The target was a TfoX/Sxy family protein from Xanthomonadaceae: MSADLIGHLRDLFAPMGTLTARAMFGGHGLYLDGLLVGVFIEDALYLKVDAHTQPDFEAAGCAPYVYGLTDKPLTMSYWSVPEDAMDSPQAMQPWARRAIEAALRKPVKKPAARKPRGRTR

The starting binder was a nanobody, numbered sequentially along its chain: QLQLVESGGGLVQPGGSLRLSCEASGFFFGLHRMAWYRQAPGKQRELVAFISIGGRTEYADSVKGRFTISRDNAKNTVYLQMNSLRPEDTAIYYCAKIKQGGSPNNVAYWGKGTPVTVSS

Predicted complex (target, then binder):
Amino acid sequence: MSADLIGHLRDLFAPMGTLTARAMFGGHGLYLDGLLVGVFIEDALYLKVDAHTQPDFEAAGCAPYVYGLTDKPLTMSYWSVPEDAMDSPQAMQPWARRAIEAALRKPVKKPAARKPRGRTR
Amino acid sequence: QLQLVESGGGLVQPGGSLRLSCEASGFFFGLHRMAWYRQAPGKQRELVAFISIGGRTEYADSVKGRFTISRDNAKNTVYLQMNSLRPEDTAIYYCAKIKQGGSPNNVAYWGKGTPVTVSS
């Protein structure tokens, strides 16, 4: 991801926090203050969505990022944004807020603890 | 207010050159894919050149090797350098903001257009 592109994305999300990007399979994960809120993949932005926020994205004409087969799409928890949301930080703010809320509702699982004593194999 | 303002069109002889400019305002220009389209009298509007957010370019076969699309994100401007112009390049040229994702044909906003006439 070019420095110019990440700078523009950072400006778009600036009211919500400090944006960073990390390479992810097929694209880049987008993090606001360490919270994964979206992906930038195939020249487009997708935001994290859950069952609480999905109706708002659907009503706005957004669609999930579809990975894999065209006749059997795999739906991911990331959805496109309305076109106007890309135009200003003010227009992005309600969508970014929904993405933050969806991300915070997903529990952060601890890594599985290693058992104190290994099992014989 | 979203605006796309084209300039640089005009009358030019065959074999000549023109540089079109499109100045954008009212949106984060660097976050949007951009294109040039053209429409000759009595014809459908057609894609001429496309530039991605990252600067990757695509061209119609009829202009490949003669036209170059570029962008300057600091000036919110997309350019079309048109060389070796032919009479069939005569058209109104439109700057276009392309919707995020999907086909370059998915236009979000059109400029007003700038006329180009290539004639002896």
């Amino acid at each position: 991801m070019s420095a110019d592109l990440i700078g523009h994305l950072r400006d778009l999300f600036a009211p919500m926090g400090t944006l960073t990007a990390r390479a992810m399979f097929g694209g880049h994960g987008l993090y606001l203050d360490g919270l994964l809120v979206g992906v930038f993949i195939e020249d487009a932005l997708y935001l994290k969505v859950d069952a609480h926020t999905q109706p708002d994205f659907e009503a706005a004409g957004c669609a999930p990022y579809v990975y894999g087969l065209t006749d059997k799409p795999l739906t991911m928890s990331y959805w496109s944004v309305p076109e106007d949301a890309m135009d200003s930080p003010q227009a992005m703010q309600p969508w970014a807020r929904r993405a933050i809320e969806a991300a915070l509702r997903k529990p952060v699982k601890k890594p599985a603890a290693r058992k104190p004593r290994g099992r014989t194999r | 207010q979203l605006q796309l303002v084209e300039s640089g069109g005009g009358l030019v002889q065959p074999g000549g050159s023109l540089r079109l400019s499109c100045e954008a305002s009212g949106f984060f220009f660097g976050l949007h894919r951009m294109a040039w389209y053209r429409q000759a009298p009595g014809k459908q509007r057609e894609l001429v050149a496309f530039i991605s957010i990252g600067g990757r370019t695509e061209y119609a076969d009829s202009v490949k090797g003669r036209f170059t699309i570029s962008r300057d994100n600091a000036k919110n401007t997309v350019y079309l350098q048109m060389n070796s112009l032919r009479p069939e390049d005569t058209a109104i040229y439109y700057c276009a903001k392309i919707k995020q994702g999907g086909s370059p044909n998915n236009v979000a906003y059109w400029g007003k257009g700038t006329p180009v006439t290539v004639s002896s």

All structures, and all gains, losses and neutral effects reported here, were computed rather than measured.

Introducing F27->W + G30->E into the binder's CDR1 was predicted to leave binding intact. F27 had rested against target D87, whereas the larger tryptophan lay against target P89. E30 reached target H8, which the glycine had only grazed, but binder K97 lost its salt bridge to target D87. These changes may have offset one another, and neither substitution was kept.

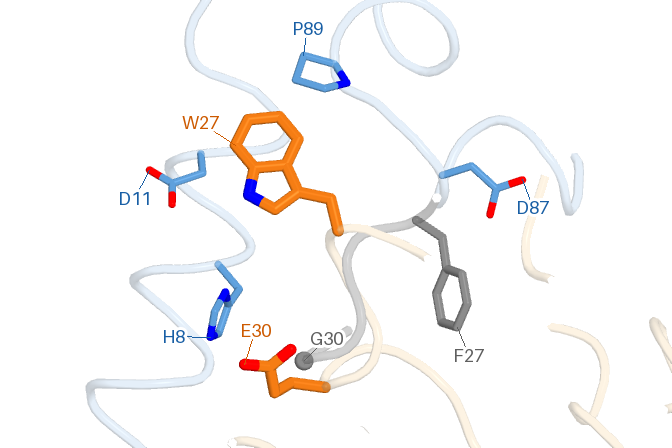
F27->W + G30->E near target H8, D11, D87 and P89, with old side chains in gray, new ones in orange and target residues in blue. Here and below, any dashes link polar atoms that lie close in one sampled model; some don't hold up in repeat predictions, and the text doesn't count them.

Carrying F28->S + H32->V in CDR1, the binder was expected to attach about as firmly as the starting design. F28 had spread across target D11, L12, D87, S88 and P89, while serine merely brushed the surface. Valine gave up the histidine's contact with target M86. Binder I53 gained a contact with target F40, but the contacts did not fully explain why such losses were tolerated. The starting design was retained.

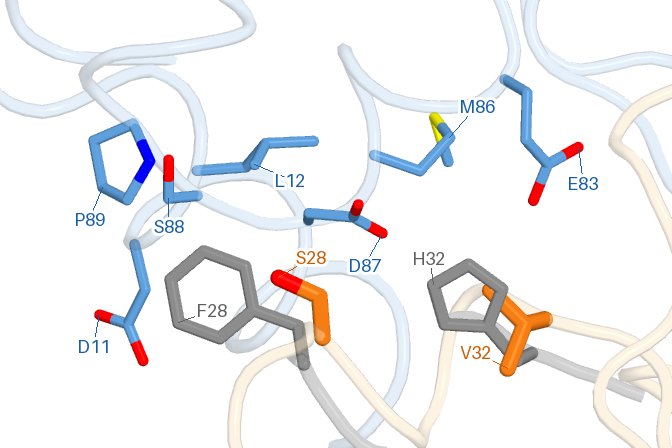
F28->S + H32->V near target D11, L12, M86, D87, S88 and P89.

G30->T, also in CDR1, was computed to be a probable wash. Threonine supplied a side chain that lay against target H8 and hydrogen-bonded to it. The new bond may have done little more than replace bonds to water, and the glycine stayed.

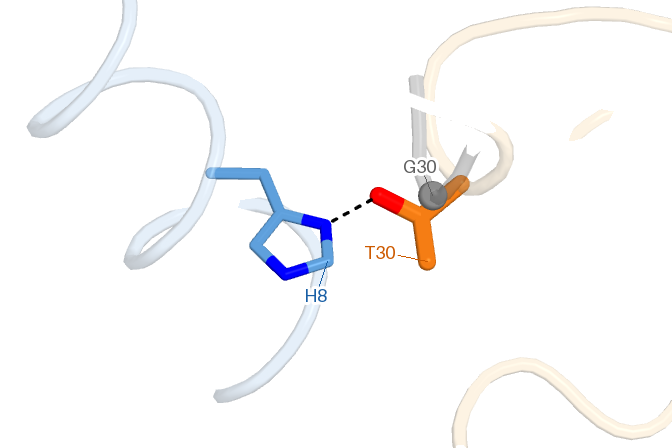
G30->T beside target H8.

The binder bearing F28->K was predicted to stick as well as the best design so far, still the starting sequence. Of the ring's broad footprint, lysine kept only target D87, without forming a salt bridge, and binder I53 again met target F40. Like the serine design, this suggested that the aromatic ring was dispensable. The substitution was not adopted.

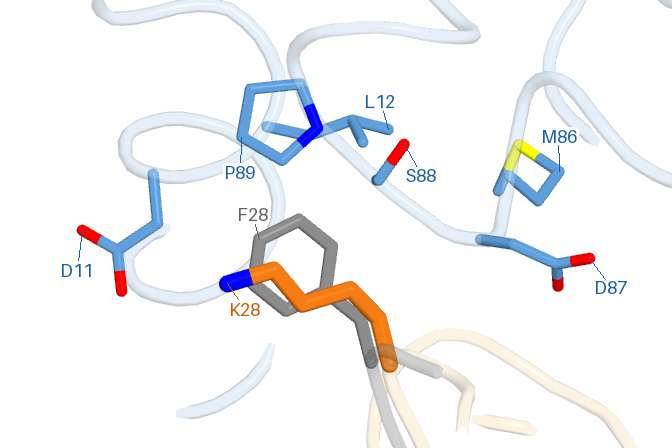
F28->K near target D11, L12, M86, D87, S88 and P89.

Introducing L31->F into CDR1 lowered predicted binding. The leucine had nestled among target H8, L9, L12 and M86, a largely hydrophobic helical patch, whereas the phenylalanine could not be placed reliably. Since both side chains are nonpolar, the ring's bulk or shape was the likely difficulty. L31 was retained.

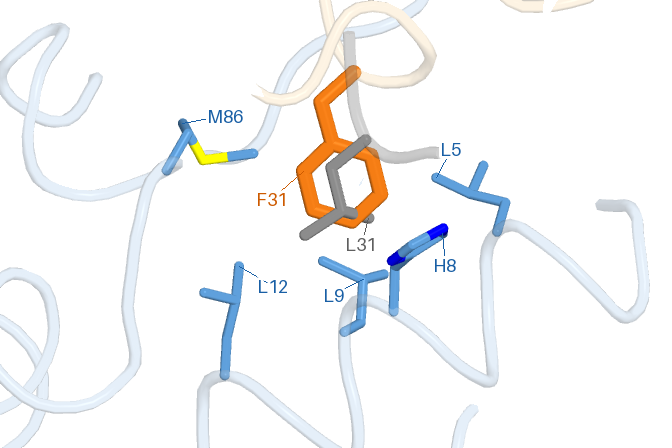
L31->F among target L5, H8, L9, L12 and M86.

With I53->Y in CDR2, the binder was modelled to attach with about equal firmness. Tyrosine preserved the isoleucine's contacts with target L5 and D43, reached target F40 and hydrogen-bonded to the backbone of D43, while binder F28 lost touch with target S88. The site evidently had room for a ring, but the added contacts brought no net benefit, and isoleucine remained.

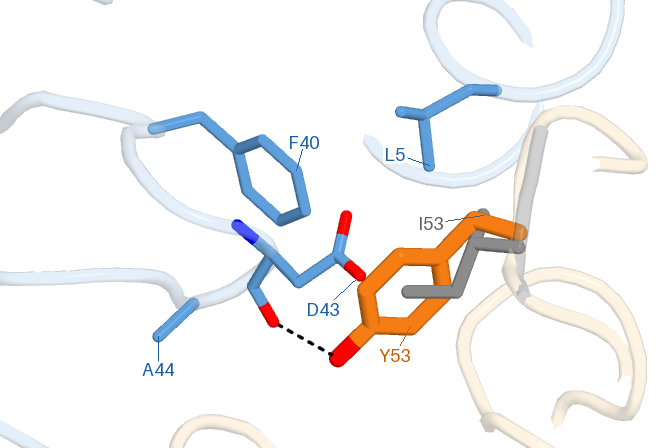
I53->Y near target L5, F40, D43 and A44.

I53->E was a probable impairment in the calculations and was discarded. No dependable pose emerged for the glutamate. A carboxylate would plausibly suit neither the nonpolar target L5 nor the acidic target D43, both of which the uncharged isoleucine and tyrosine had contacted.

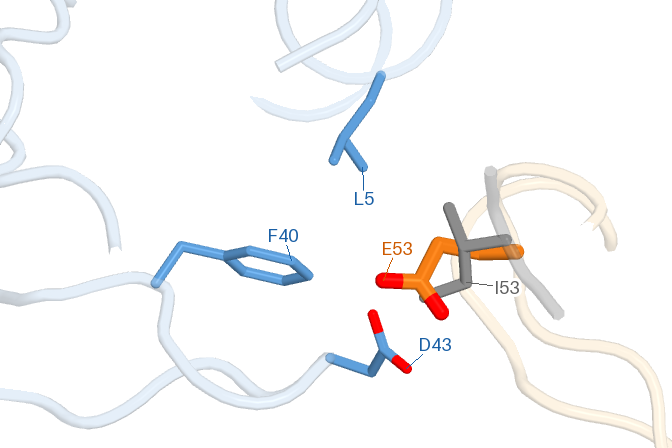
I53->E near target L5, F40 and D43.

The binder bearing F28->I + G54->D was predicted to stick better than the best design so far. In CDR1, isoleucine exchanged the ring's wide footprint for compact packing against target H8 and L12. In CDR2, aspartate placed a negative charge near target D43, which glycine had scarcely touched. That pairing looked unfavorable, making I28 the more intuitive source of the gain, but neither substitution was tested alone. Both were carried forward.

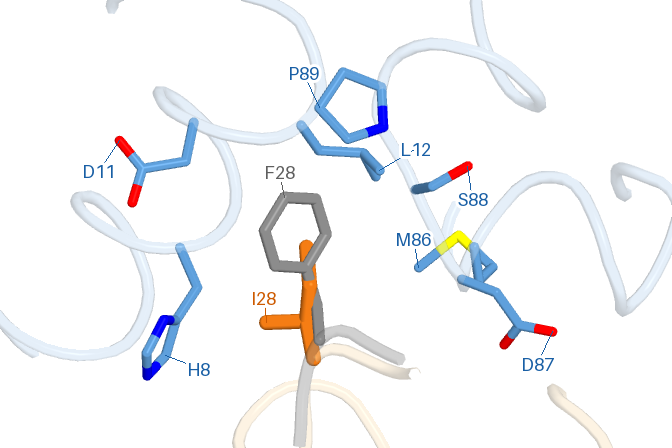
F28->I near target H8, D11, L12, M86, D87, S88 and P89.

Introducing Q100->N into CDR3 raised predicted binding further. Asparagine, like glutamine, lay against target A44 and M86, hydrogen-bonded to the backbone of target L45 and used its own backbone to bond to target E83. Binder H32 also gained a hydrogen bond to the backbone of target M86. The shorter amide may have made the same interactions with less flexibility to lose. N100 joined the best design so far.

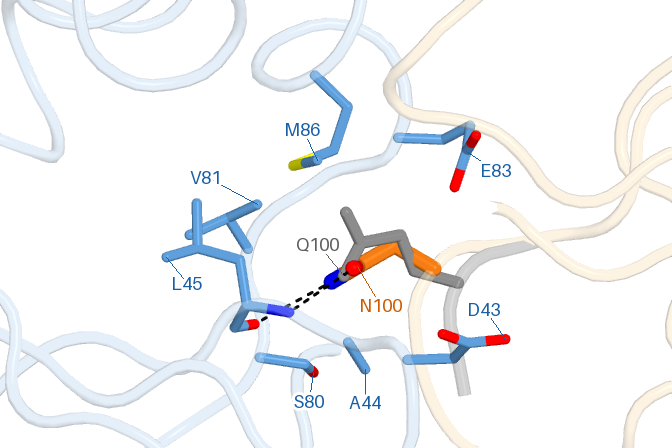
Q100->N among target A44, L45, E83 and M86.

Carrying A108->S in CDR3, the binder was expected to attach less firmly. Serine touched target E83 as alanine had, but target M86 lost both its contact with binder L31 and its backbone hydrogen bond to binder H32. The added hydroxyl may have shifted how the binder sat, and alanine was kept.

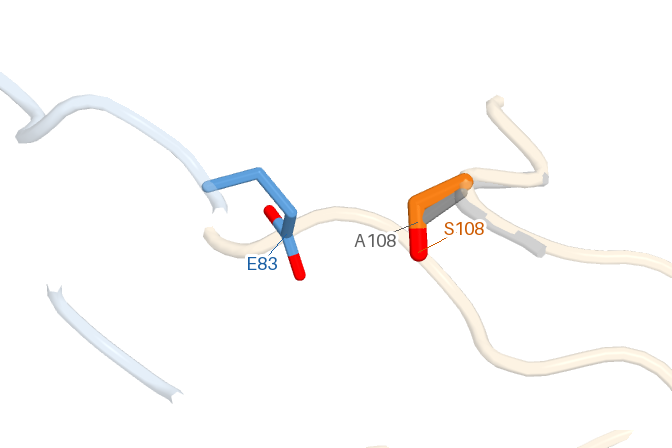
A108->S beside target E83.

I28->K + G102->M was computed to be a severe impairment and was dropped. Lysine left target H8 and L12 for target D87. In CDR3, methionine found no stable partner where glycine had skimmed target Y46. New contacts from binder H32 to target D87, and from binder I53 to target F40 and D43, did not compensate. Losing the isoleucine's packing may have mattered, but lysine had been tolerated in place of F28, and the methionine's share could not be separated.

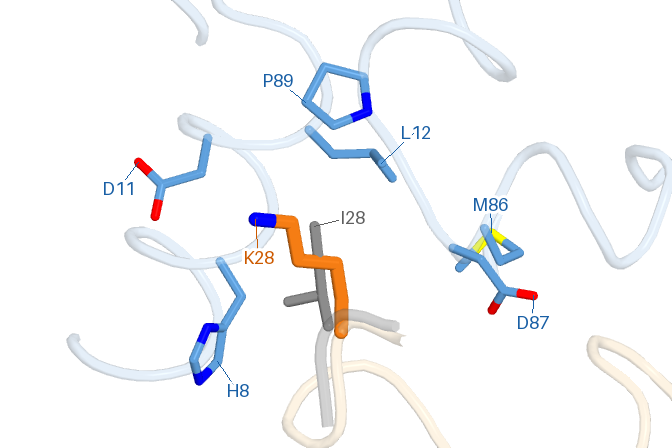
I28->K near target H8, D11, L12, M86, D87 and P89.

The binder bearing H32->I + A108->H was predicted to stick worse than the best design so far. I32 lost the histidine's packing and hydrogen bond with target M86, while H108 still touched target E83. Binder I28 moved from target H8 and L12 to target D87, which binder F27 no longer reached. This rearrangement of CDR1 may have outweighed new bonds from binder R33 and I53 to target D43. Neither substitution could be blamed alone, and neither was kept.

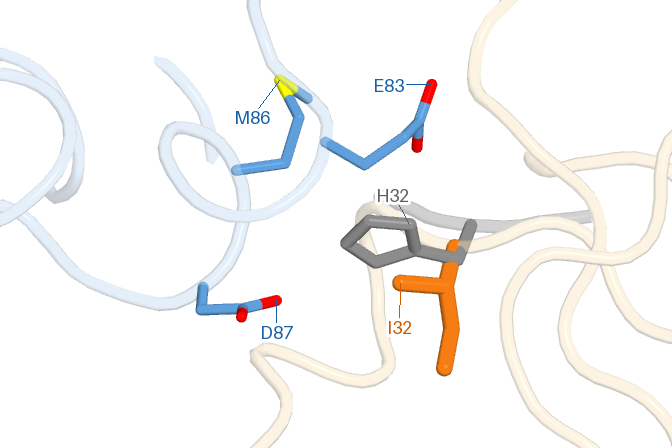
H32->I near target E83, M86 and D87.

Introducing N100->M lowered predicted binding sharply, and the methionine's placement was uncertain. It lacked the amide with which both glutamine and asparagine had bonded to the backbone of target L45, suggesting that this target strand needed a polar partner. Asparagine was retained.

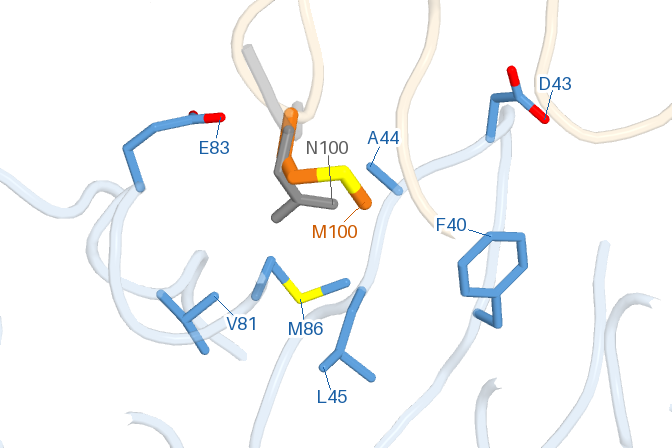
N100->M near target F40, D43, A44, L45, V81, E83 and M86.

With E58->K in CDR2, the binder was expected to attach about as firmly as before. Neither residue made lasting contact with the target, which probably explained why reversing the charge mattered little. Elsewhere, the backbone of binder I53 gained a hydrogen bond to target D43, and binder H32 lost its bond to target M86. E58 stayed.

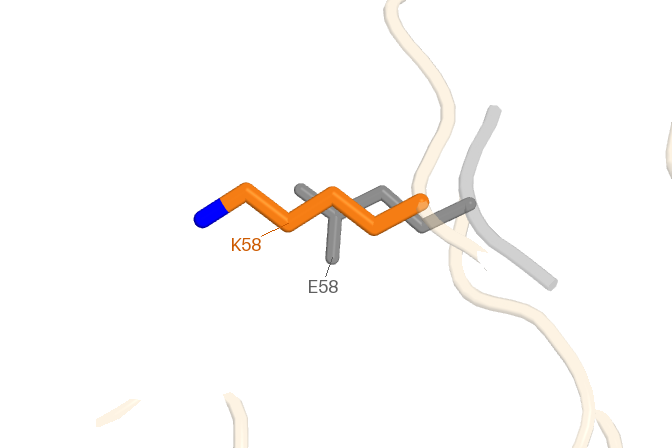
E58->K, with no target residue close enough to be drawn.

H32->K emerged from the calculations as a probable impairment. Lysine preserved the packing and backbone hydrogen bond with target M86 and added a salt bridge to target D87, while binder K97 gained contact with target E83. The contacts therefore did not explain the decline, although stripping water from a flexible, charged side chain might have been costly. Histidine was kept.

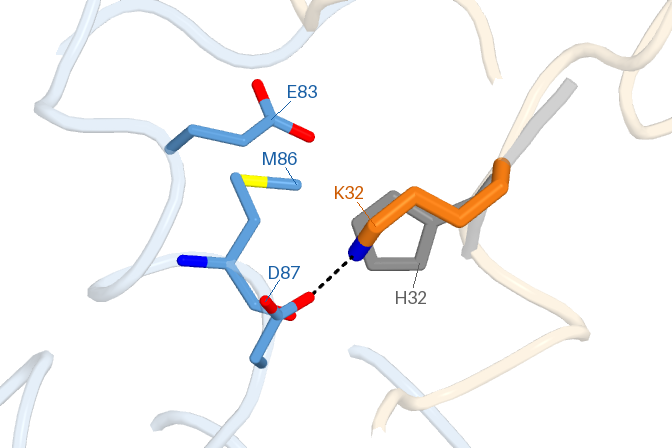
H32->K near target E83, M86 and D87.

The binder bearing F27->L was predicted to stick better than the best design so far. Leucine rested on target D87 as phenylalanine had, but its CDR1 neighbors now engaged that aspartate too: I28 through packing and a backbone hydrogen bond, and H32 through a hydrogen bond that replaced the one to target M86. Binder L31 lost contact with target L12. The smaller side chain may have let the loop settle around target D87, and it was adopted.

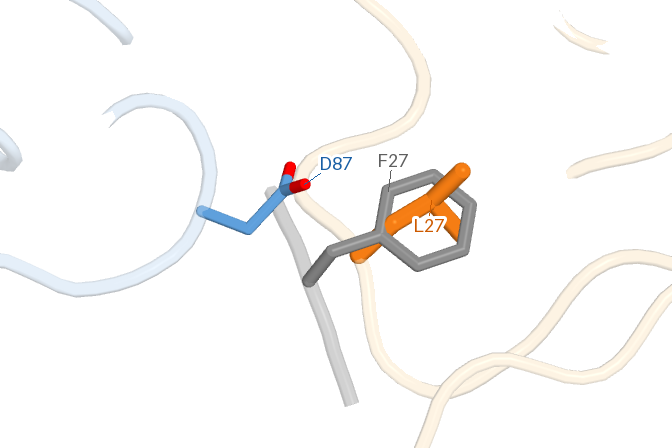
F27->L beside target D87.

The best design overall carried F27->L + F28->I + G54->D + Q100->N. It had a confidently modelled interface and was predicted to bind far better than the starting nanobody. Its sequence was: QLQLVESGGGLVQPGGSLRLSCEASGLIFGLHRMAWYRQAPGKQRELVAFISIDGRTEYADSVKGRFTISRDNAKNTVYLQMNSLRPEDTAIYYCAKIKNGGSPNNVAYWGKGTPVTVSS

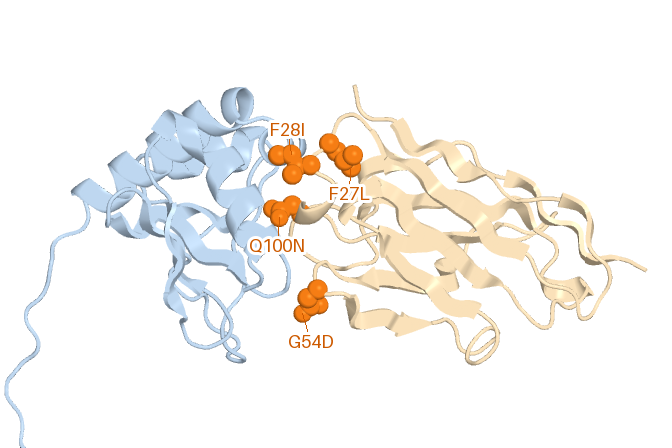
The final complex, with the target in pale blue, the binder in pale orange and the side chains that differ from the start as orange spheres.

Taken together, the predictions favored a binder that met the target's helices with medium-sized aliphatic side chains in CDR1: L27 against target D87, I28 against target H8 and D87, and L31 among target H8, L9 and M86. They favored histidine at binder position 32, bonded to target D87 in the final model, and alanine at position 108 beside target E83. At binder position 100, they preferred a short amide able to bond to the backbone of target L45. Binder position 53 accepted isoleucine or tyrosine against target L5 and D43. Basic binder residues faced the target's acidic ones, with R33 and R56 at target D43 and K97 bridging target E83 and D87, although none was varied. Binder D54 was accommodated near target D43, but its own contribution remained unknown.

The predictions argued against phenylalanine at binder position 31, lysine at 32, glutamate at 53, serine at 108 and the pair H32->I + A108->H, and most strongly against methionine at 100 and the pair I28->K + G102->M. Extra contacts alone did not reliably help, and the favored designs instead used smaller side chains of similar chemistry at positions already touching the target.